User: The target is toluene-4-monooxygenase system protein D, a bacterial protein, and the binder is a nanobody.

Target sequence: MTLHAKYSGQNDPNEALHNNNVGPVVRAGDVAHAVVEAAEIDNPDKEIIVDDKLAYVRVMAEDELILKRETLEECLGRPFRMQDLEVNLSSFAGQIEMDSDRVRFYFKHHI

Starting nanobody: QVQLQESGGGSVQPGGSLTLSCAASGYTPGISFSGWFRQAPGKENEGVAAINLRSGVITYADSVKGRFTISRDNAKDTVYLRMNSLKPEDTAIYYCASLGYDPDREKKRLYWGQGTQVTVSS

Modelled complex:
Amino acid sequence: MTLHAKYSGQNDPNEALHNNNVGPVVRAGDVAHAVVEAAEIDNPDKEIIVDDKLAYVRVMAEDELILKRETLEECLGRPFRMQDLEVNLSSFAGQIEMDSDRVRFYFKHHI
Amino acid sequence: QVQLQESGGGSVQPGGSLTLSCAASGYTPGISFSGWFRQAPGKENEGVAAINLRSGVITYADSVKGRFTISRDNAKDTVYLRMNSLKPEDTAIYYCASLGYDPDREKKRLYWGQGTQVTVSS
């Protein structure tokens, strides 16, 4: 059960001015579930924000979010390549770097 | 590496139409994702439309569904954003972005265009 309402129900007018949230928007399904779990595991010092929109799931953290291939593979329960995440990627917030072992979403002050 | 060049921006009245183009050059076979993003004055960068070139899945922001259409011309390595029924709130700088492969660094990275202004006002 996702309890996203607490965070979204406390709108602070200044929150948008300091919003450095980054991360993927992933097509709903087993990969999206694995992304949610892997985000928690790979970013233990971060608060992971999940916004489930039926057709897609938005997963975010402040400043930086890392997803490791090995973690996604463990969470999914079958062989996983970073290309499999790429196929399920609908959009993202922030900047992105990806290699065969991980993807990194990060905030950059200027485009 | 990938270079992106945007075109098609301008000023229109409410209800008008524009088509944005994003021409890719360089190492284009590695591009796996292309999209349009926009930034209005005083607001955060917002994804508008995206096409996943490996799966074929197209995604739109709720605010533009039914009005905007993203498409691709495979022969020209060009992605388009056809914008119909434009509203004042669509006023923004529109950026093309593509996730492409940098073979020298063996990484995928996000490449951005320079941005093109779209202004909707009477």

What does the binding site look like?

Advisor: It runs from the target's helical E86, V87 and N88, through L89, into strand segments S90 to F92 and Q95 to D99. N19 and R27 also lie at the site. Nanobody residues are numbered sequentially along the chain. Every structure and change in binding here is computed rather than measured.

User: Would the nanobody bind better or worse with N52→K?

Advisor: Worse, by prediction. N52, in CDR2, hydrogen-bonds to the target backbone at E86, V87 and L89 and rests against V87. With lysine, no reliable binding pose emerges. A long, flexible side chain probably cannot reproduce the bonds that a compact amide makes there.

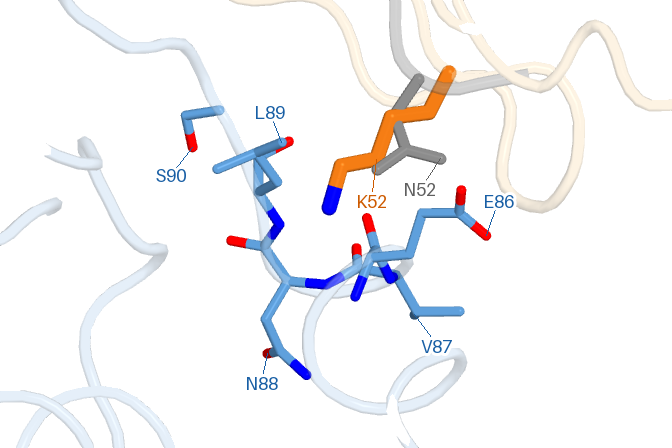
N52→K laid onto the earlier pose near target E86 to S90, with the old side chain gray, the new one orange and target residues blue. These views use one predicted model apiece and draw its polar contacts as dashes; the text goes by what most predictions agree on, which may be fewer bonds.

User: Is the K107→N variant a stronger binder?

Advisor: No, it is predicted to bind about as well. K107, in CDR3, only grazes target E97, M98 and D99. Asparagine settles against D99 and the pose shifts. The lysine's charge seems to contribute little, despite its acidic neighbours, and the starting design remains the best so far.

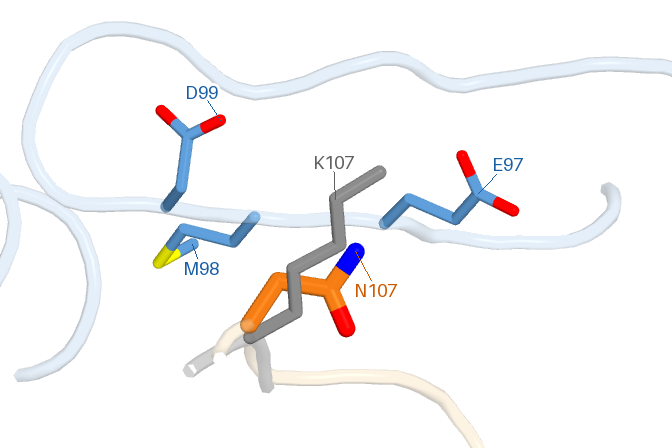
K107→N beside target E97, M98 and D99.

User: Does K108→Y damage the interface?

Advisor: Yes, predicted binding suffers. K108, also in CDR3, lies against target E86 and forms a salt bridge with it, while its backbone hydrogen-bonds to that of M98. The tyrosine variant cannot be placed with confidence. Either the lost charge or the bulky ring could be responsible, and this design alone cannot separate them.

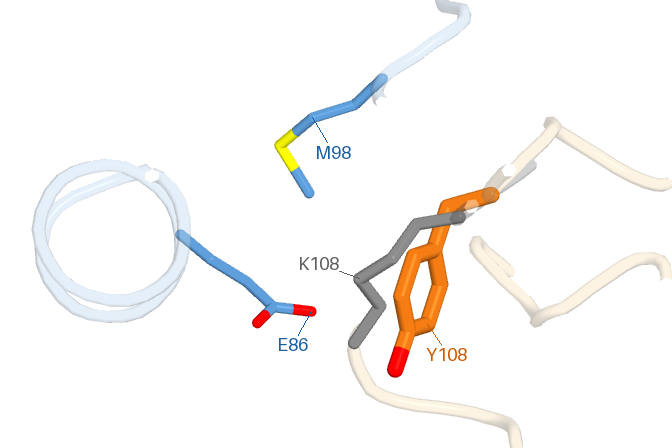
K108→Y beside target E86 and M98.

User: What is the net effect of S32→M?

Advisor: A net loss in predicted binding. S32, in CDR1, sits against target E86 and hydrogen-bonds to it. Methionine leaves the pose uncertain. It has no hydroxyl to offer the carboxylate, and it may be too long for the space.

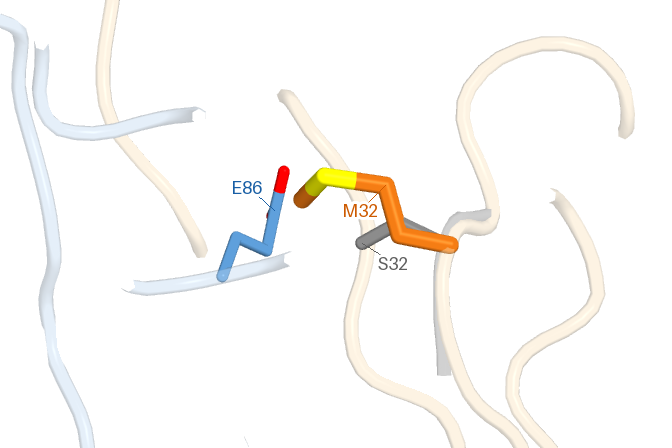
S32→M laid onto the earlier pose, near target E86.

User: Would L99→A bind better or worse than the best design so far?

Advisor: Worse, according to the prediction. The nanobody's L99, in CDR3, makes a hydrophobic contact with target I96. With alanine there is no dependable pose, plausibly because a methyl group is too short to fill the leucine's place.

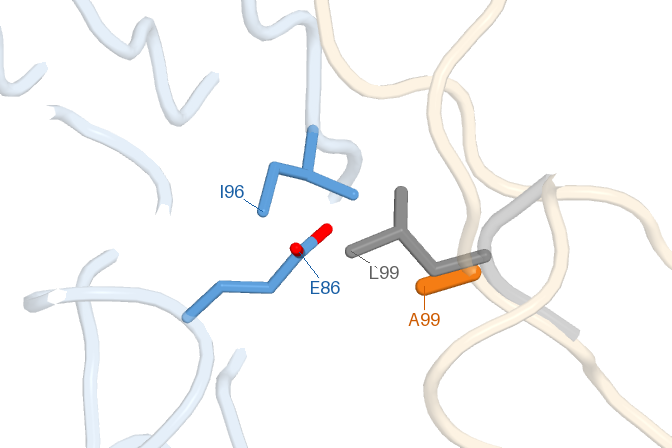
L99→A laid onto the earlier pose, near target E86 and I96.

User: Does F33→Q make a stronger binder?

Advisor: No, a weaker one is expected. The ring of F33, in CDR1, lies across target S90, S91 and F92. Glutamine yields no convincing pose. A flexible polar side chain is probably a poor replacement for a broad, flat surface covering that strand.

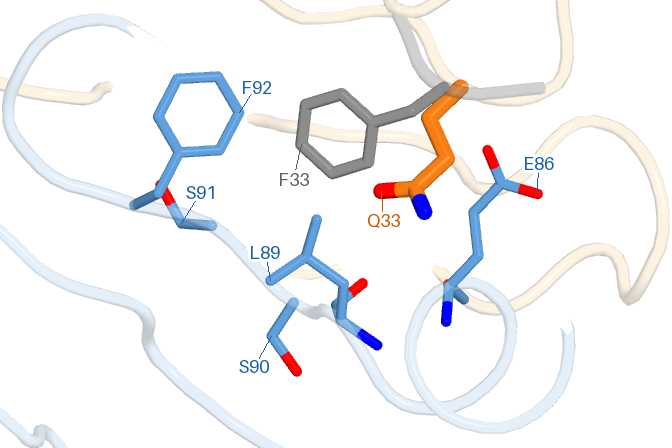
F33→Q laid onto the earlier pose, near target E86 and L89 to F92.

User: Does S32→N harm the interface?

Advisor: Yes, modelled binding suffers. Asparagine could in principle keep serine's hydrogen bond to target E86, yet no trustworthy pose results. Taken with the methionine design, this suggests that the position needs a small side chain and that polarity alone is insufficient.

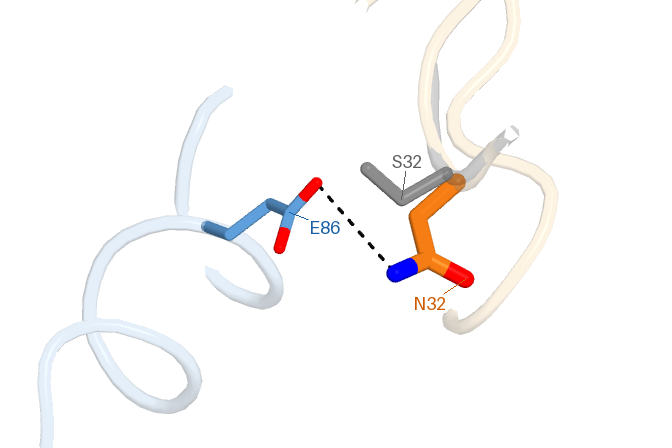
S32→N beside target E86.

User: What does F33→N do to binding overall?

Advisor: The prediction is a net loss. Asparagine is shorter still than glutamine, and the pose that held the ring against target S90 to F92 again becomes unreliable. Both amides point to a need for nonpolar bulk here.

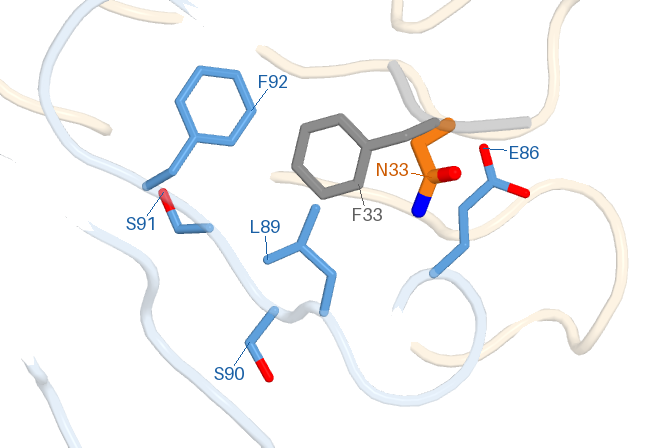
F33→N laid onto the earlier pose, near target E86 and L89 to F92.

User: Is binding better or worse with E106→H?

Advisor: Neither; it is predicted to be about the same. At this CDR3 position, glutamate and histidine both just brush target D99. The pose shifts and the nanobody's V57 meets target R27, without evident benefit. Position 106 appears peripheral, and the starting design is still the best so far.

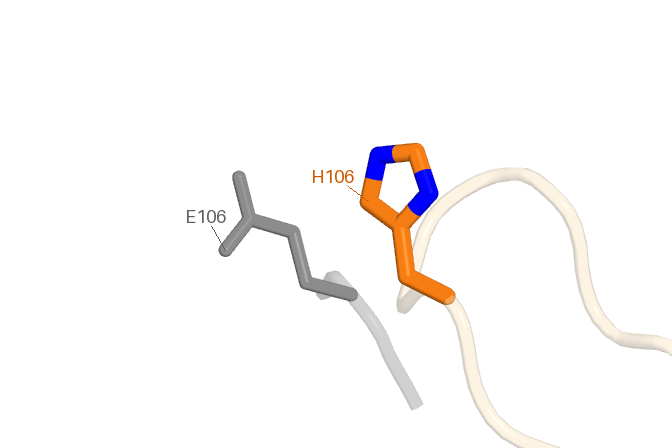
E106→H, with no target residue close enough to be drawn.

User: Is the A50→S variant a stronger binder?

Advisor: Yes, it is predicted to be much stronger. A50, in CDR2, makes only faint contact with target S90. Serine adds a hydroxyl that hydrogen-bonds to the S90 backbone, and the nanobody's framework E44 also gains a hydrogen bond to target N19. The likely advantage is that serine satisfies a backbone polar group while adding very little bulk. This becomes the best design so far.

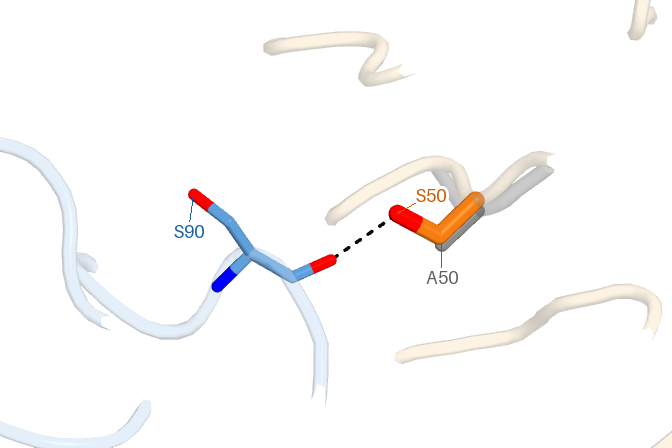
A50→S beside target S90.

User: With S50 in place, does K107→I damage the interface?

Advisor: No, predicted binding benefits. Where lysine skimmed target E97, M98 and D99, isoleucine packs against E97, and the nanobody's R105 gains a salt bridge to that same glutamate. Since asparagine made no difference earlier, simply removing lysine is unlikely to be the explanation. The branched side chain may steady the loop against the strand. The best design so far now carries A50→S + K107→I.

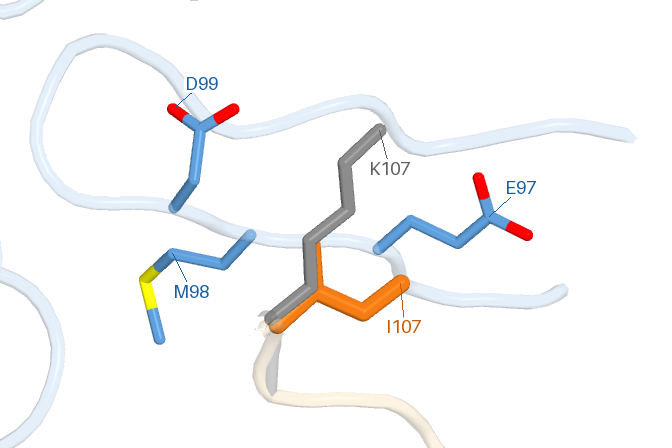
K107→I beside target E97, M98 and D99.

User: What is the net effect of K108→L on that design?

Advisor: No net effect is predicted. Leucine gives up the contact and salt bridge with target E86, but still lies against M98 and keeps the backbone hydrogen bond to it. The nanobody's V57 also picks up target R27. The salt bridge therefore looks dispensable in this design, and tyrosine's earlier loss may owe more to shape, though it was made in a different background. K108 stays.

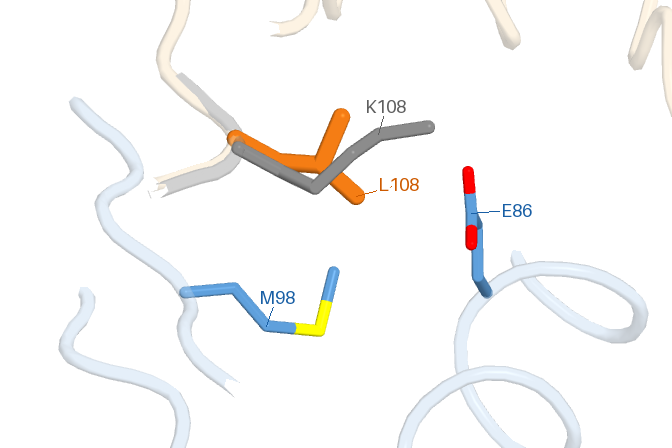
K108→L beside target E86 and M98.

User: Would T59→N bind better or worse?

Advisor: Worse, as modelled. In the best design so far, T59 of CDR2 is only lightly in touch with target S90, and asparagine presses more closely against it. The contacts do not explain the loss, but they show that closer contact need not help.

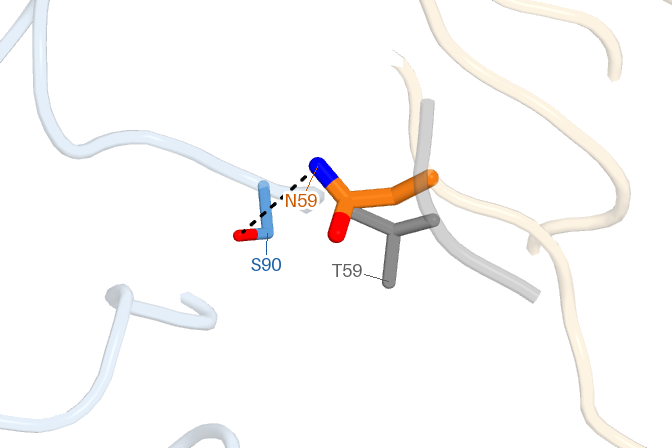
T59→N beside target S90.

User: Does L99→H give a stronger binder?

Advisor: No, it is predicted to be far weaker. In this design the leucine nestles against both E86 and I96 of the target, while histidine produces no credible pose. Alanine removed bulk and histidine brings a rigid polar ring, so the position seems to need both the size and the aliphatic character of leucine.

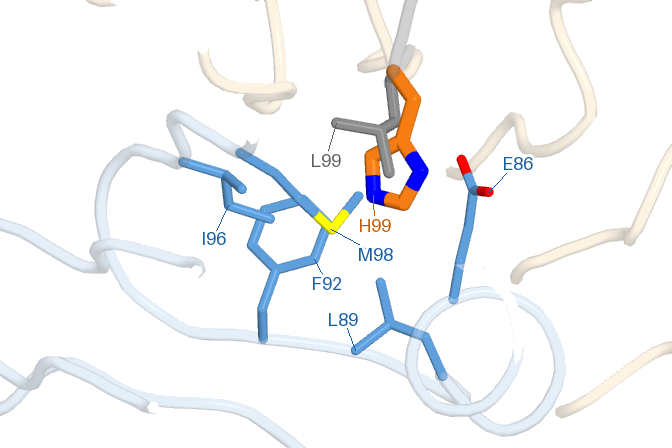
L99→H laid onto the earlier pose, near target E86, L89, F92, I96 and M98.

User: Does I107→E hurt the interface?

Advisor: Yes, predicted binding suffers badly. Isoleucine's contact with target E97 gives way to an uncertain pose. Glutamate would put a negative charge beside E97 and D99, so repulsion is a reasonable inference. It also fits the tolerance of lysine and asparagine at this position.

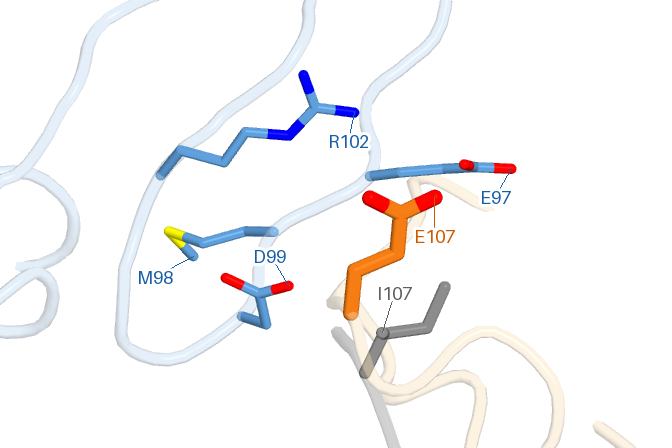
I107→E laid onto the earlier pose, near target E97, M98, D99 and R102.

User: What is the net effect of L110→V?

Advisor: A net gain in predicted binding. L110, in CDR3, lies against target F92, Q95 and I96, with a backbone hydrogen bond to I96. Valine keeps all of these, so the contacts do not account for the gain. Its preference for strand conformations may help the backbone pairing, but that is conjecture. The substitution is kept.

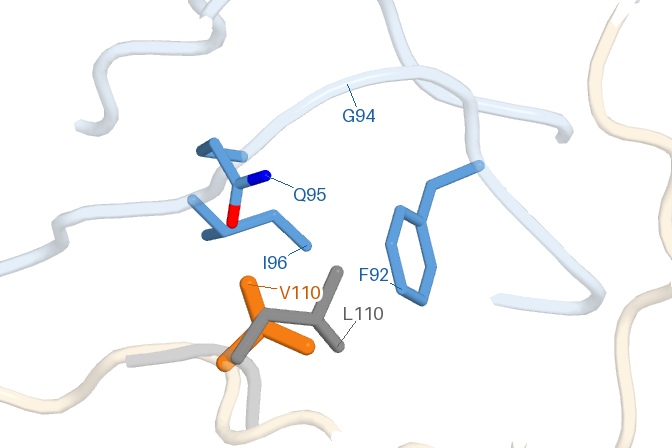
L110→V beside target F92, G94, Q95 and I96.

User: Which design comes out best overall?

Advisor: The one carrying A50→S + K107→I + L110→V. It is predicted to bind far better than the starting nanobody, and its interface is modelled with confidence.

Final sequence: QVQLQESGGGSVQPGGSLTLSCAASGYTPGISFSGWFRQAPGKENEGVASINLRSGVITYADSVKGRFTISRDNAKDTVYLRMNSLKPEDTAIYYCASLGYDPDREIKRVYWGQGTQVTVSS

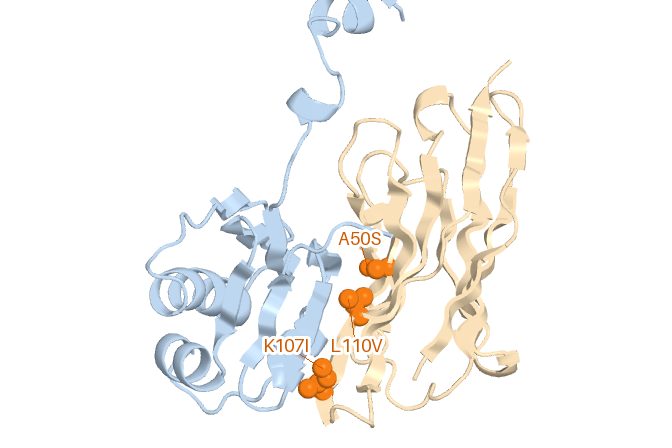
The whole final complex, with the target pale blue, the nanobody pale orange and the side chains that differ from the start as orange spheres.

User: So what does this target want from a binder?

Advisor: The predictions favor small polar side chains along the target's E86 to S90 stretch. On the nanobody, that means S32 beside E86, and S50 and N52 hydrogen-bonding to the target backbone.

Around target F92 and I96 they favor nonpolar cover: an aromatic ring at nanobody position 33, leucine at 99 and valine at 110. Framework F37 and W112 also lie against F92, though neither was varied. CDR3 pairs its backbone with target I96 and M98 through positions 110 and 108, the latter accepting lysine or leucine. Target E97 is best met by isoleucine at 107, with R105 supplying a salt bridge, while position 106 seems to matter little.

The predictions argue against larger side chains at nanobody positions 32 and 52, amides at 33, asparagine at 59, alanine or histidine at 99, tyrosine at 108 and a negative charge at 107.